Biochemist: The site on MepS, a murein DD-endopeptidase/LD-carboxypeptidase from Eubacteriales, mixes basic side chains, small polar loop residues and a few hydrophobic ones. How does a nanobody complement such a varied surface?

The target: MWGAEGPNSFDCSGFTQYVFKKSVGVSIPRVSRDQSKFGQSVSRSNLQKGDLIFFDTDGSNNGYVSHVGIYMGGNQFIHASSSGKKVIISNMSSYYNSAFVNARRVL

The starting nanobody: DVQLQESGGGLVQAGGSLRLSCAASGSISSLYRVGWWRQAPGKEREFVARINDAGDTFLADSVKGRFTISIDSAENTLALQMNRLKPEDTAVYYCFAKDDSEYWGQGTQVTVSS

Structure prediction before any mutation:
Amino acid sequence: MWGAEGPNSFDCSGFTQYVFKKSVGVSIPRVSRDQSKFGQSVSRSNLQKGDLIFFDTDGSNNGYVSHVGIYMGGNQFIHASSSGKKVIISNMSSYYNSAFVNARRVL
Amino acid sequence: DVQLQESGGGLVQAGGSLRLSCAASGSISSLYRVGWWRQAPGKEREFVARINDAGDTFLADSVKGRFTISIDSAENTLALQMNRLKPEDTAVYYCFAKDDSEYWGQGTQVTVSS
């Protein structure tokens, strides 16, 4: 049933939860909004590889977390696509910069 | 539940400045999504500014370079410093916070005369 990268489909917060559990044995909350409150606050300028990075992708711009990924360095992050069928690396484009809400460091 | 109360609104001439404050009943620094929205007569409420739990700030394009948002942890307040005000900034300004629920203040009127 599950694909080569883990389960065949993820939502964004299921992907981050899976990675942290499998890679470092750390359990983080299931829902992206709860993940956005977990761990240590990290400012945009202090992002490091492995930080959880949170976005408001529903267009409201009220800071409501609707998406999460893992910062890769180099102004890039890895995340499950909106359909949950692919894990992709995206640049912190103007869109993602404007959608950025906050970041958390778990490790 | 968090209670939010705005203050600092009033009448000011174009080009002038005002500083809005928002007091919270709980610790405002523990509210990681706080900000300001405004509503002009006959218009929908629009985003002005927000600040996150690490101090990153986000401003609407129409106010960039003129407005500054900040948190004063010692006084437990959210502030909006508004400089070079224009008549188009006339609106009721609402303090906003979000955790699991949305919290809104009652609003404070800002009127900018030409």

Structural biologist: Every structure and outcome here is computed, and none is measured. Numbering runs sequentially along each chain, without an antibody scheme. Mutations are always in the nanobody, and each design is built on and compared with the best design so far.

Biochemist: Take Y32K with F96Y. Y32, in CDR1, rests against target K37, and F96, in CDR3, against target N62.

Structural biologist: Predicted binding is reduced, and no reliable pose emerges. A lysine near target K37 may be repelled, though the added hydroxyl at 96 could also matter.

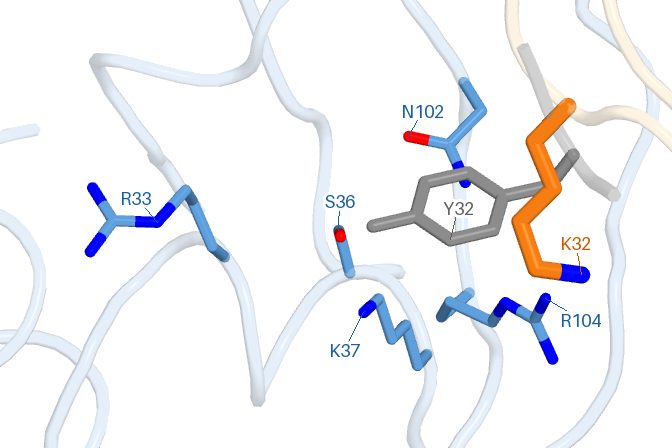
Y32K near target K37 and R104, with the old side chain gray, the new one orange and target residues blue. Throughout, dashed lines are the polar contacts of just the one model drawn; the text follows the consensus of the predictions, so the two can differ.

Biochemist: What about Y32N and F96R, replacing the same rings on target K37 and N62?

Structural biologist: The pair is predicted to be neutral and is not kept. N32 only grazes target K37 and R104, while R96 lies against target N62 and hydrogen-bonds to its backbone. That bond may offset lost packing.

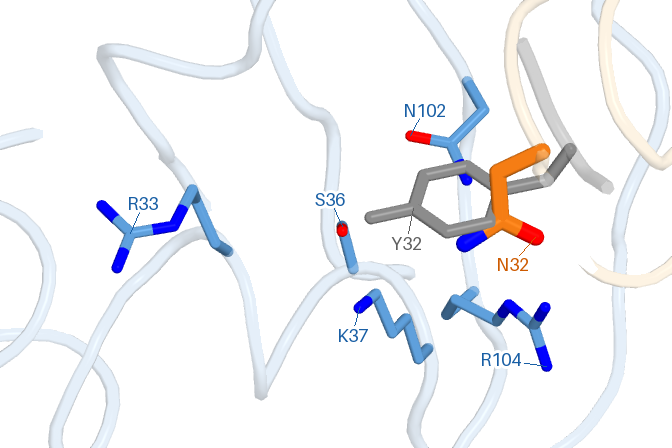
Y32N near target K37 and R104.

Biochemist: And D53P with D99N? D53, in CDR2, hydrogen-bonds to target S41 and forms a salt bridge with target R104. D99, in CDR3, just brushes target K37.

Structural biologist: This design comes out behind in the prediction, with no dependable placement. Proline cannot reproduce the carboxylate's interactions and constrains the backbone, so I suspect it more than the peripheral D99N.

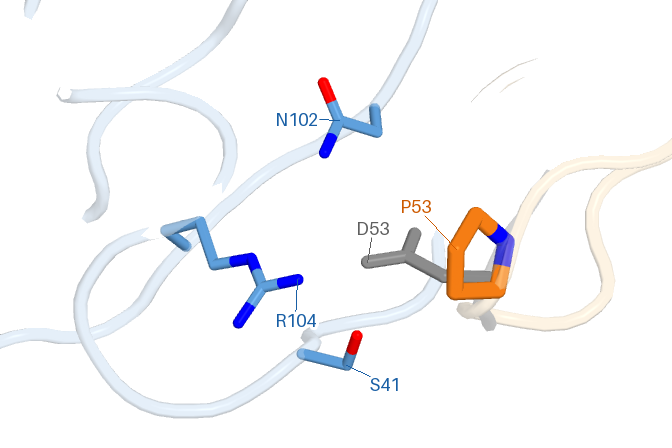
D53P, overlaid on the earlier pose, near target S41 and R104.

Biochemist: Suppose we take D53N and D56T. D53 pairs with target S41 and R104, while D56, also in CDR2, lies along target S43 and R44 and hydrogen-bonds to the latter's backbone.

Structural biologist: That is a predicted loss, and the pose is uncertain. Asparagine keeps aspartate's shape without its charge, and threonine is neutral and branched. Removing acids beside target arginines is a plausible cause, but either mutation could be responsible.

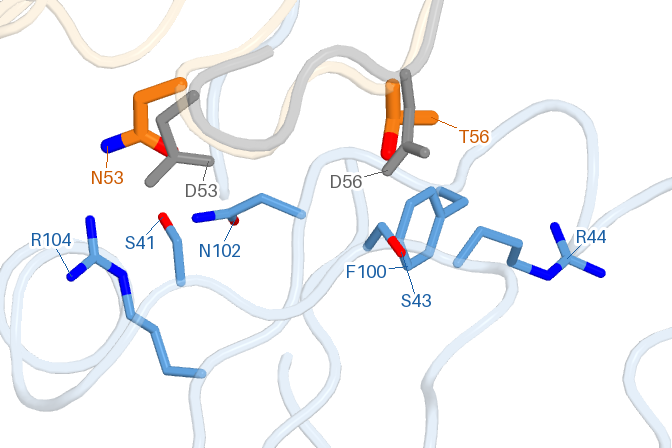
D53N and D56T, overlaid on the earlier pose, near target S41, S43, R44 and R104.

Biochemist: How do R33L and R50E fare? The nanobody's R33, in CDR1, contacts target G63, Y64 and V101, hydrogen-bonding to the G63 backbone. R50, in CDR2, touches target G63 and bonds to the backbone of target F100.

Structural biologist: Together they are predicted to be deleterious, leaving no trustworthy complex. Glutamate cannot donate a hydrogen bond to a backbone carbonyl as arginine can, which may matter, but R33L could contribute too.

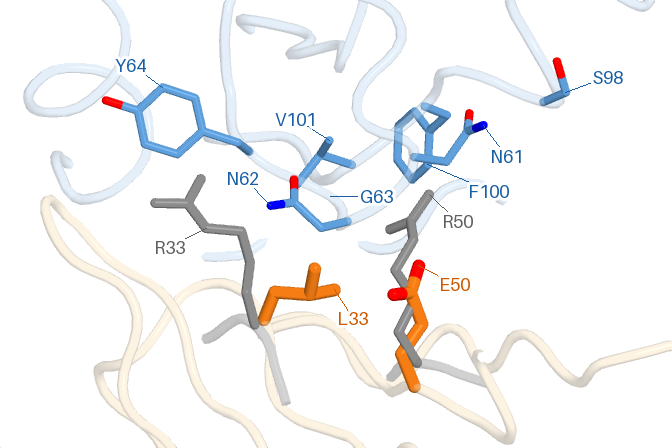
R33L and R50E near target G63, Y64, F100 and V101.

Biochemist: What of K98R and E102D, in CDR3? K98 leans on target Y64, and E102 hardly reaches target N62.

Structural biologist: Predicted binding is unchanged, so the starting sequence stays. R98 still meets target Y64, and D102 remains marginal. Both mutations preserve charge, which probably explains the indifference.

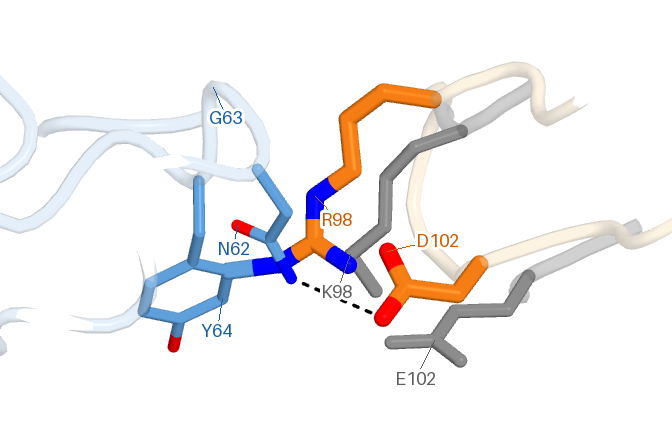
K98R and E102D near target N62 and Y64.

Biochemist: Consider Y32W with E102L, changing the ring on target K37 and the acid skimming target N62.

Structural biologist: The prediction is about level, and neither is retained. The nanobody adopts a different pose, with W32 on target Q48 and L102 on target L107, so this says little about tryptophan at the original site.

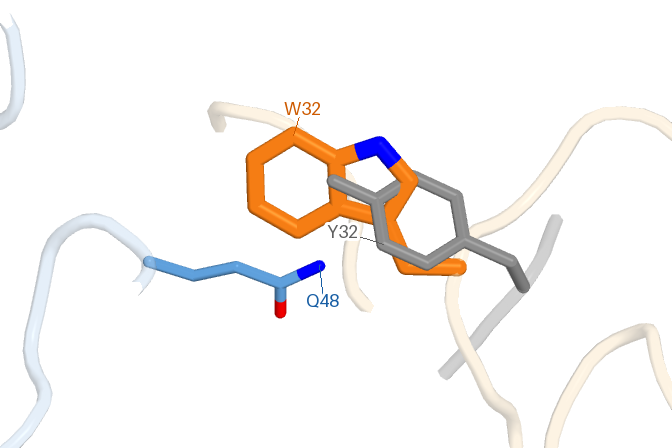
Y32W near target Q48, with the old binder overlaid on the new pose.

Biochemist: And Y32L with R33N? These replace the ring on target K37 and the arginine spanning target G63, Y64 and V101.

Structural biologist: This is a predicted gain and becomes the best design so far. L32 settles against target V101 and N102, while N33 keeps contact with target G63. Leucine plausibly suits the valine's nonpolar surface, and a shorter residue at 33 may leave it room, but the credit belongs to the pair.

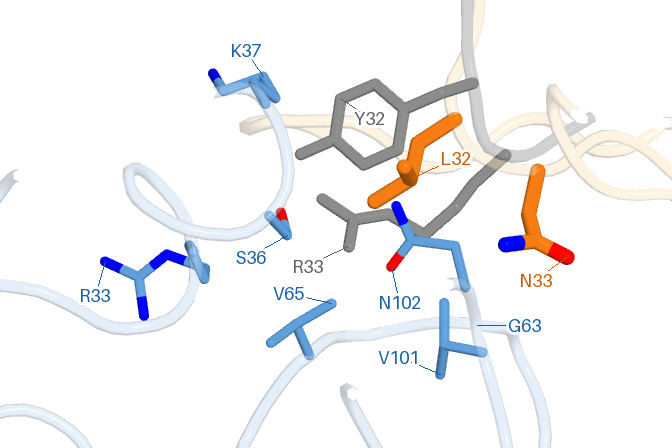
Y32L and R33N near target K37, G63, V101 and N102.

Biochemist: From there, what do N33Y and D56T do? N33 touches target G63, and D56 lines target S43 and R44.

Structural biologist: Predicted binding is sharply reduced, with no convincing pose. Tyrosine might crowd the target loop. D56T has also now appeared in two losing designs, which casts suspicion on it without isolating it.

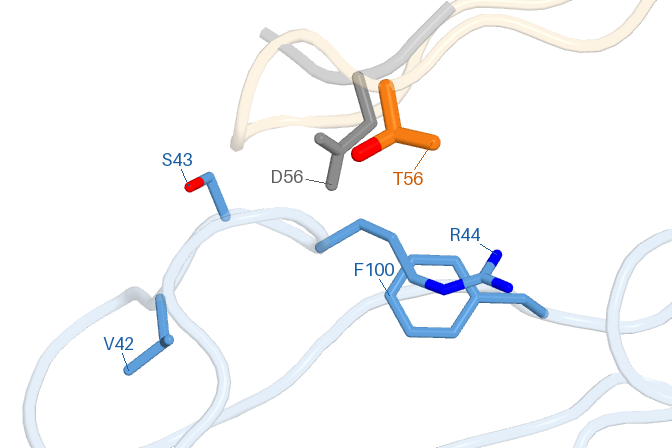
D56T near target S43 and R44.

Biochemist: How about N33G and A54D? N33 sits on target G63, and A54, in CDR2, on target S43.

Structural biologist: They come out far behind in the prediction, and the complex is poorly defined. Aspartate would put a larger, charged group between two nanobody acids where a methyl fitted. Glycine could also loosen CDR1, and this design cannot separate the effects.

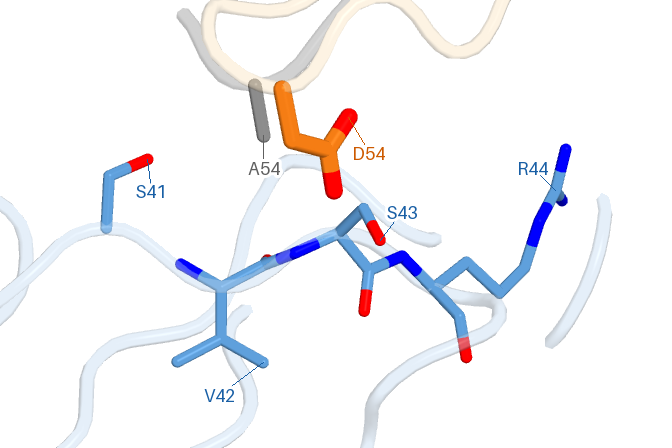
A54D, overlaid on the earlier pose, near target V42 and S43.

Biochemist: Take L32R and N52Y. L32 contacts target V101 and N102, and N52, in CDR2, hydrogen-bonds to the backbone of that valine.

Structural biologist: The result is a large predicted loss, without a credible pose. Arginine brings positive charge toward target K37 and R104, and tyrosine probably cannot make the short amide's backbone bond. Either could be enough.

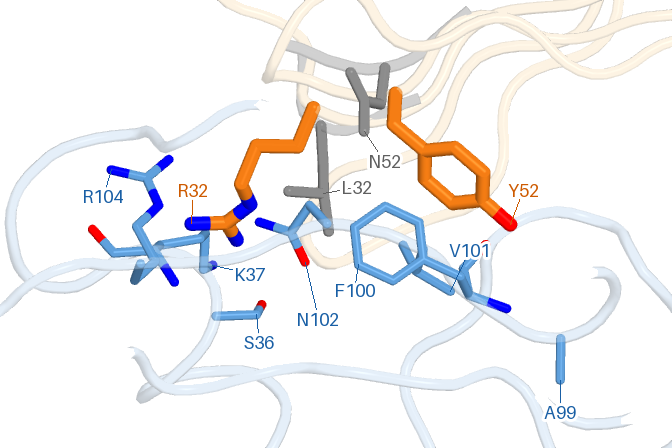
L32R and N52Y, overlaid on the earlier pose, near target K37, V101, N102 and R104.

Biochemist: What about L32S with D53Q, altering the leucine on target V101 and N102 and the acid on target S41 and R104?

Structural biologist: These are predicted to be strongly deleterious, and placement is again unreliable. Serine offers little nonpolar surface, and glutamine cannot form the salt bridge, so both contacts probably suffer.

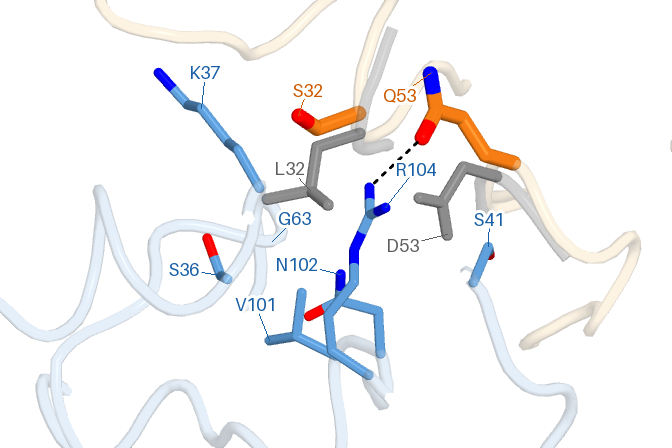
L32S and D53Q near target S41, V101, N102 and R104.

Biochemist: And F96N with K98L? F96 lies on target N62, and K98 on target Y64.

Structural biologist: Predicted binding is reduced. N96 makes no lasting contact, L98 still touches target Y64, and the nanobody's D99 gains a backbone hydrogen bond with target R33. Asparagine may be too short to reach target N62 as phenylalanine and arginine do, though losing the lysine's charge could also count.

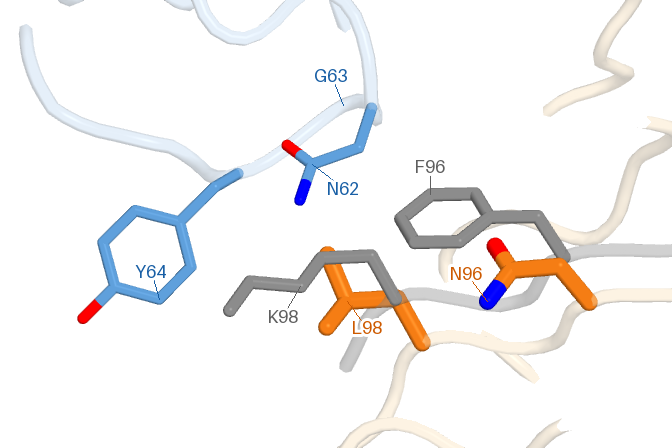
F96N and K98L near target N62 and Y64.

Biochemist: Suppose CDR2 gets N52H and F58W. N52 bonds to the target V101 backbone, and F58 rests on target R44 and F100.

Structural biologist: That design falls far behind in the prediction, with no well-supported pose. Both side chains grow, so crowding is plausible. Histidine, like tyrosine, may also miss the hydrogen bond geometry at 52.

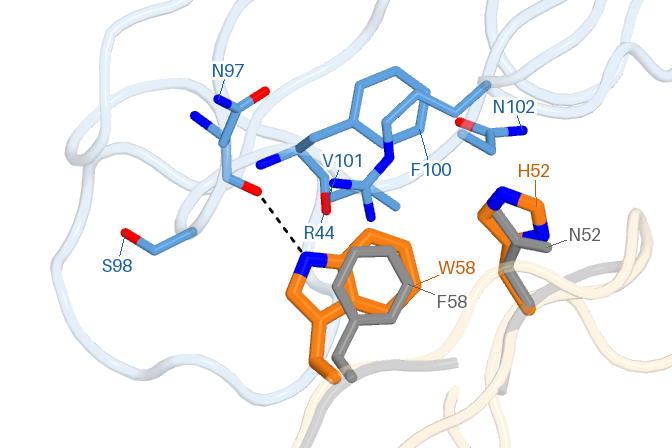
N52H and F58W near target R44, F100 and V101.

Biochemist: What about F58I and D100R? F58 contacts target R44 and F100, and the nanobody's D100, in CDR3, forms a salt bridge with target K37.

Structural biologist: Predicted binding is improved, making this the best design so far. I58 touches target S98, while R100 sits near target R33, a like charge. Trading a salt bridge for possible repulsion looks unfavorable, and these contacts do not explain the gain.

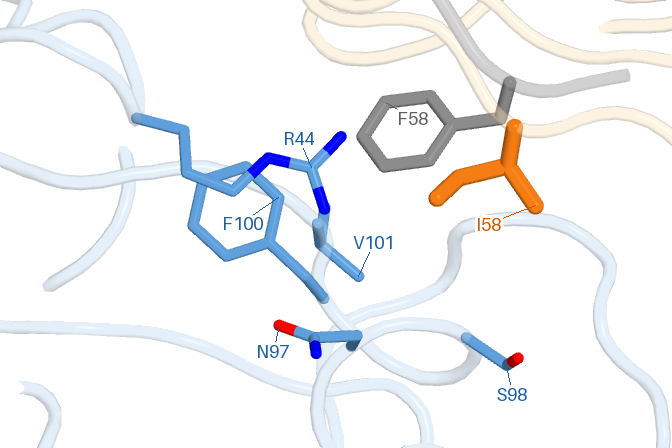
F58I near target R44, S98 and F100.

Biochemist: On that background, how do L32F and I58F fare? L32 lies on target V101 and N102, and I58 on target S98.

Structural biologist: They bring a large predicted loss. F32 spreads over target S36, K37, V65, V101 and N102, F58 returns to target F100, and N33 bonds to the target G63 backbone. However, R50 loses hydrogen bonds to target N61 and the S98 backbone, and D56 leaves target F100. The ring at 32 may shift the nanobody at CDR2's expense, despite touching more of the target.

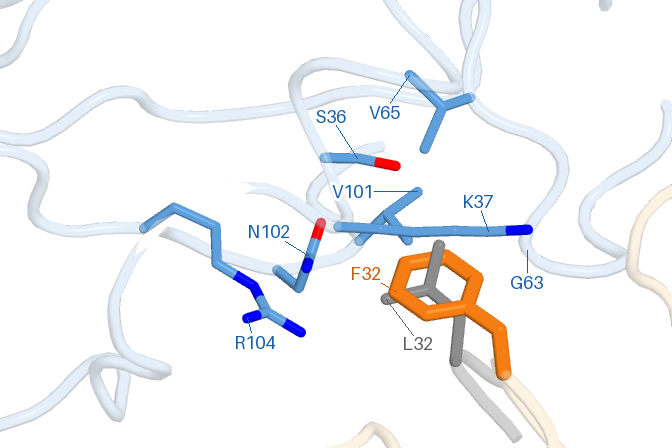
L32F near target S36, K37, V65, V101 and N102.

Biochemist: And N33G with I58F, where N33 touches target G63 and I58 touches target S98?

Structural biologist: This pair is predicted to be beneficial and becomes the best design so far. G33 only skims target N62 and G63, and F58 meets target F100. L32 now reaches target G63, D53 bonds to target N102, and framework W37 moves from target N62 to N61, while R50 gives up target N61 and G63. Glycine may let the surfaces settle together. Both mutations appeared in losing designs, which points to their partners there, A54D and L32F, although the background differed for A54D.

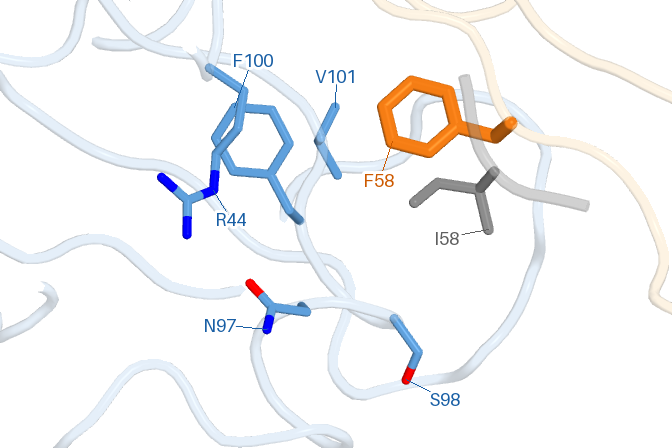
I58F near target S98 and F100.

Biochemist: What of D53S and A54K? D53 engages target S41, N102 and R104, and A54 fits against target V42 and S43.

Structural biologist: Predicted binding is greatly reduced, and no pose is reliable. Serine removes the salt bridge, while lysine adds bulk and positive charge near the target's arginines, so both may contribute.

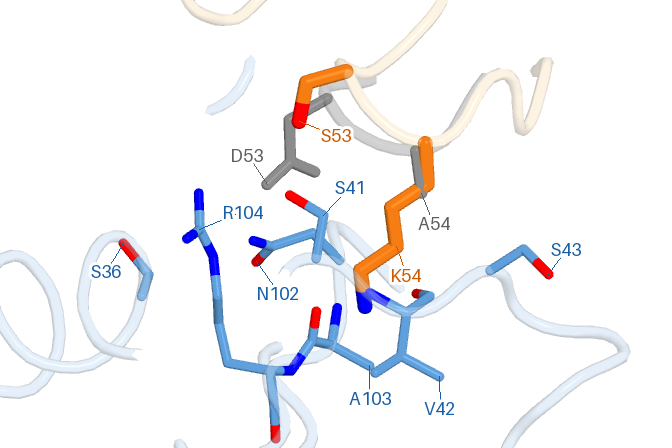
D53S and A54K, overlaid on the earlier pose, near target S41, V42, S43 and R104.

Biochemist: Which design is best overall?

Structural biologist: The one carrying Y32L, R33G and D100R, with F58 restored. It comes out far ahead of the start in the prediction, with a confidently modelled interface.

Its sequence: DVQLQESGGGLVQAGGSLRLSCAASGSISSLLGVGWWRQAPGKEREFVARINDAGDTFLADSVKGRFTISIDSAENTLALQMNRLKPEDTAVYYCFAKDRSEYWGQGTQVTVSS

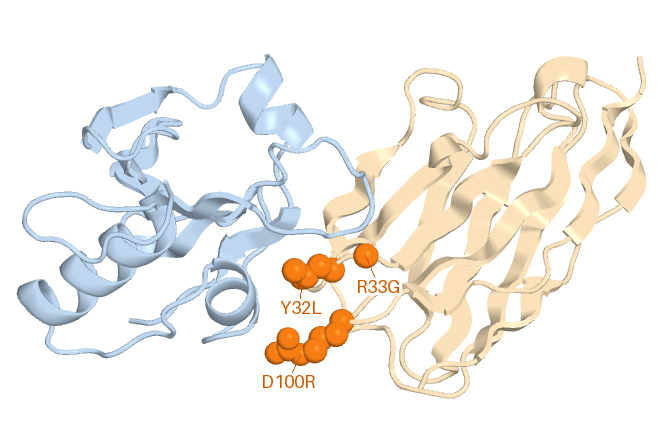
The final complex, with the target pale blue, the nanobody pale orange and side chains differing from the start as orange spheres.

Biochemist: So what does this target want from a binder?

Structural biologist: The predictions favor a CDR2 that matches the target's backbone and charge. That means aspartate at 53 for target S41, N102 and R104, aspartate at 56 along target S43 and R44, and a small alanine at 54. N52 and R50 bond to the backbone of target V101 and F100, respectively, and F58 covers the target F100 side chain.

In CDR1 they favor leucine at 32 against target G63, V101 and N102, beside glycine at 33. Framework W37 and F47 meet target N61, while F96 and K98 meet target N62, where side chains with some reach seem useful. R100 is carried along without a clear explanation.

They argue against removing the CDR2 acids, enlarging 52 or 54, reversing the charge at 50, or placing a positive charge or phenylalanine at 32. Since the mutations came in pairs, each of these preferences remains an inference.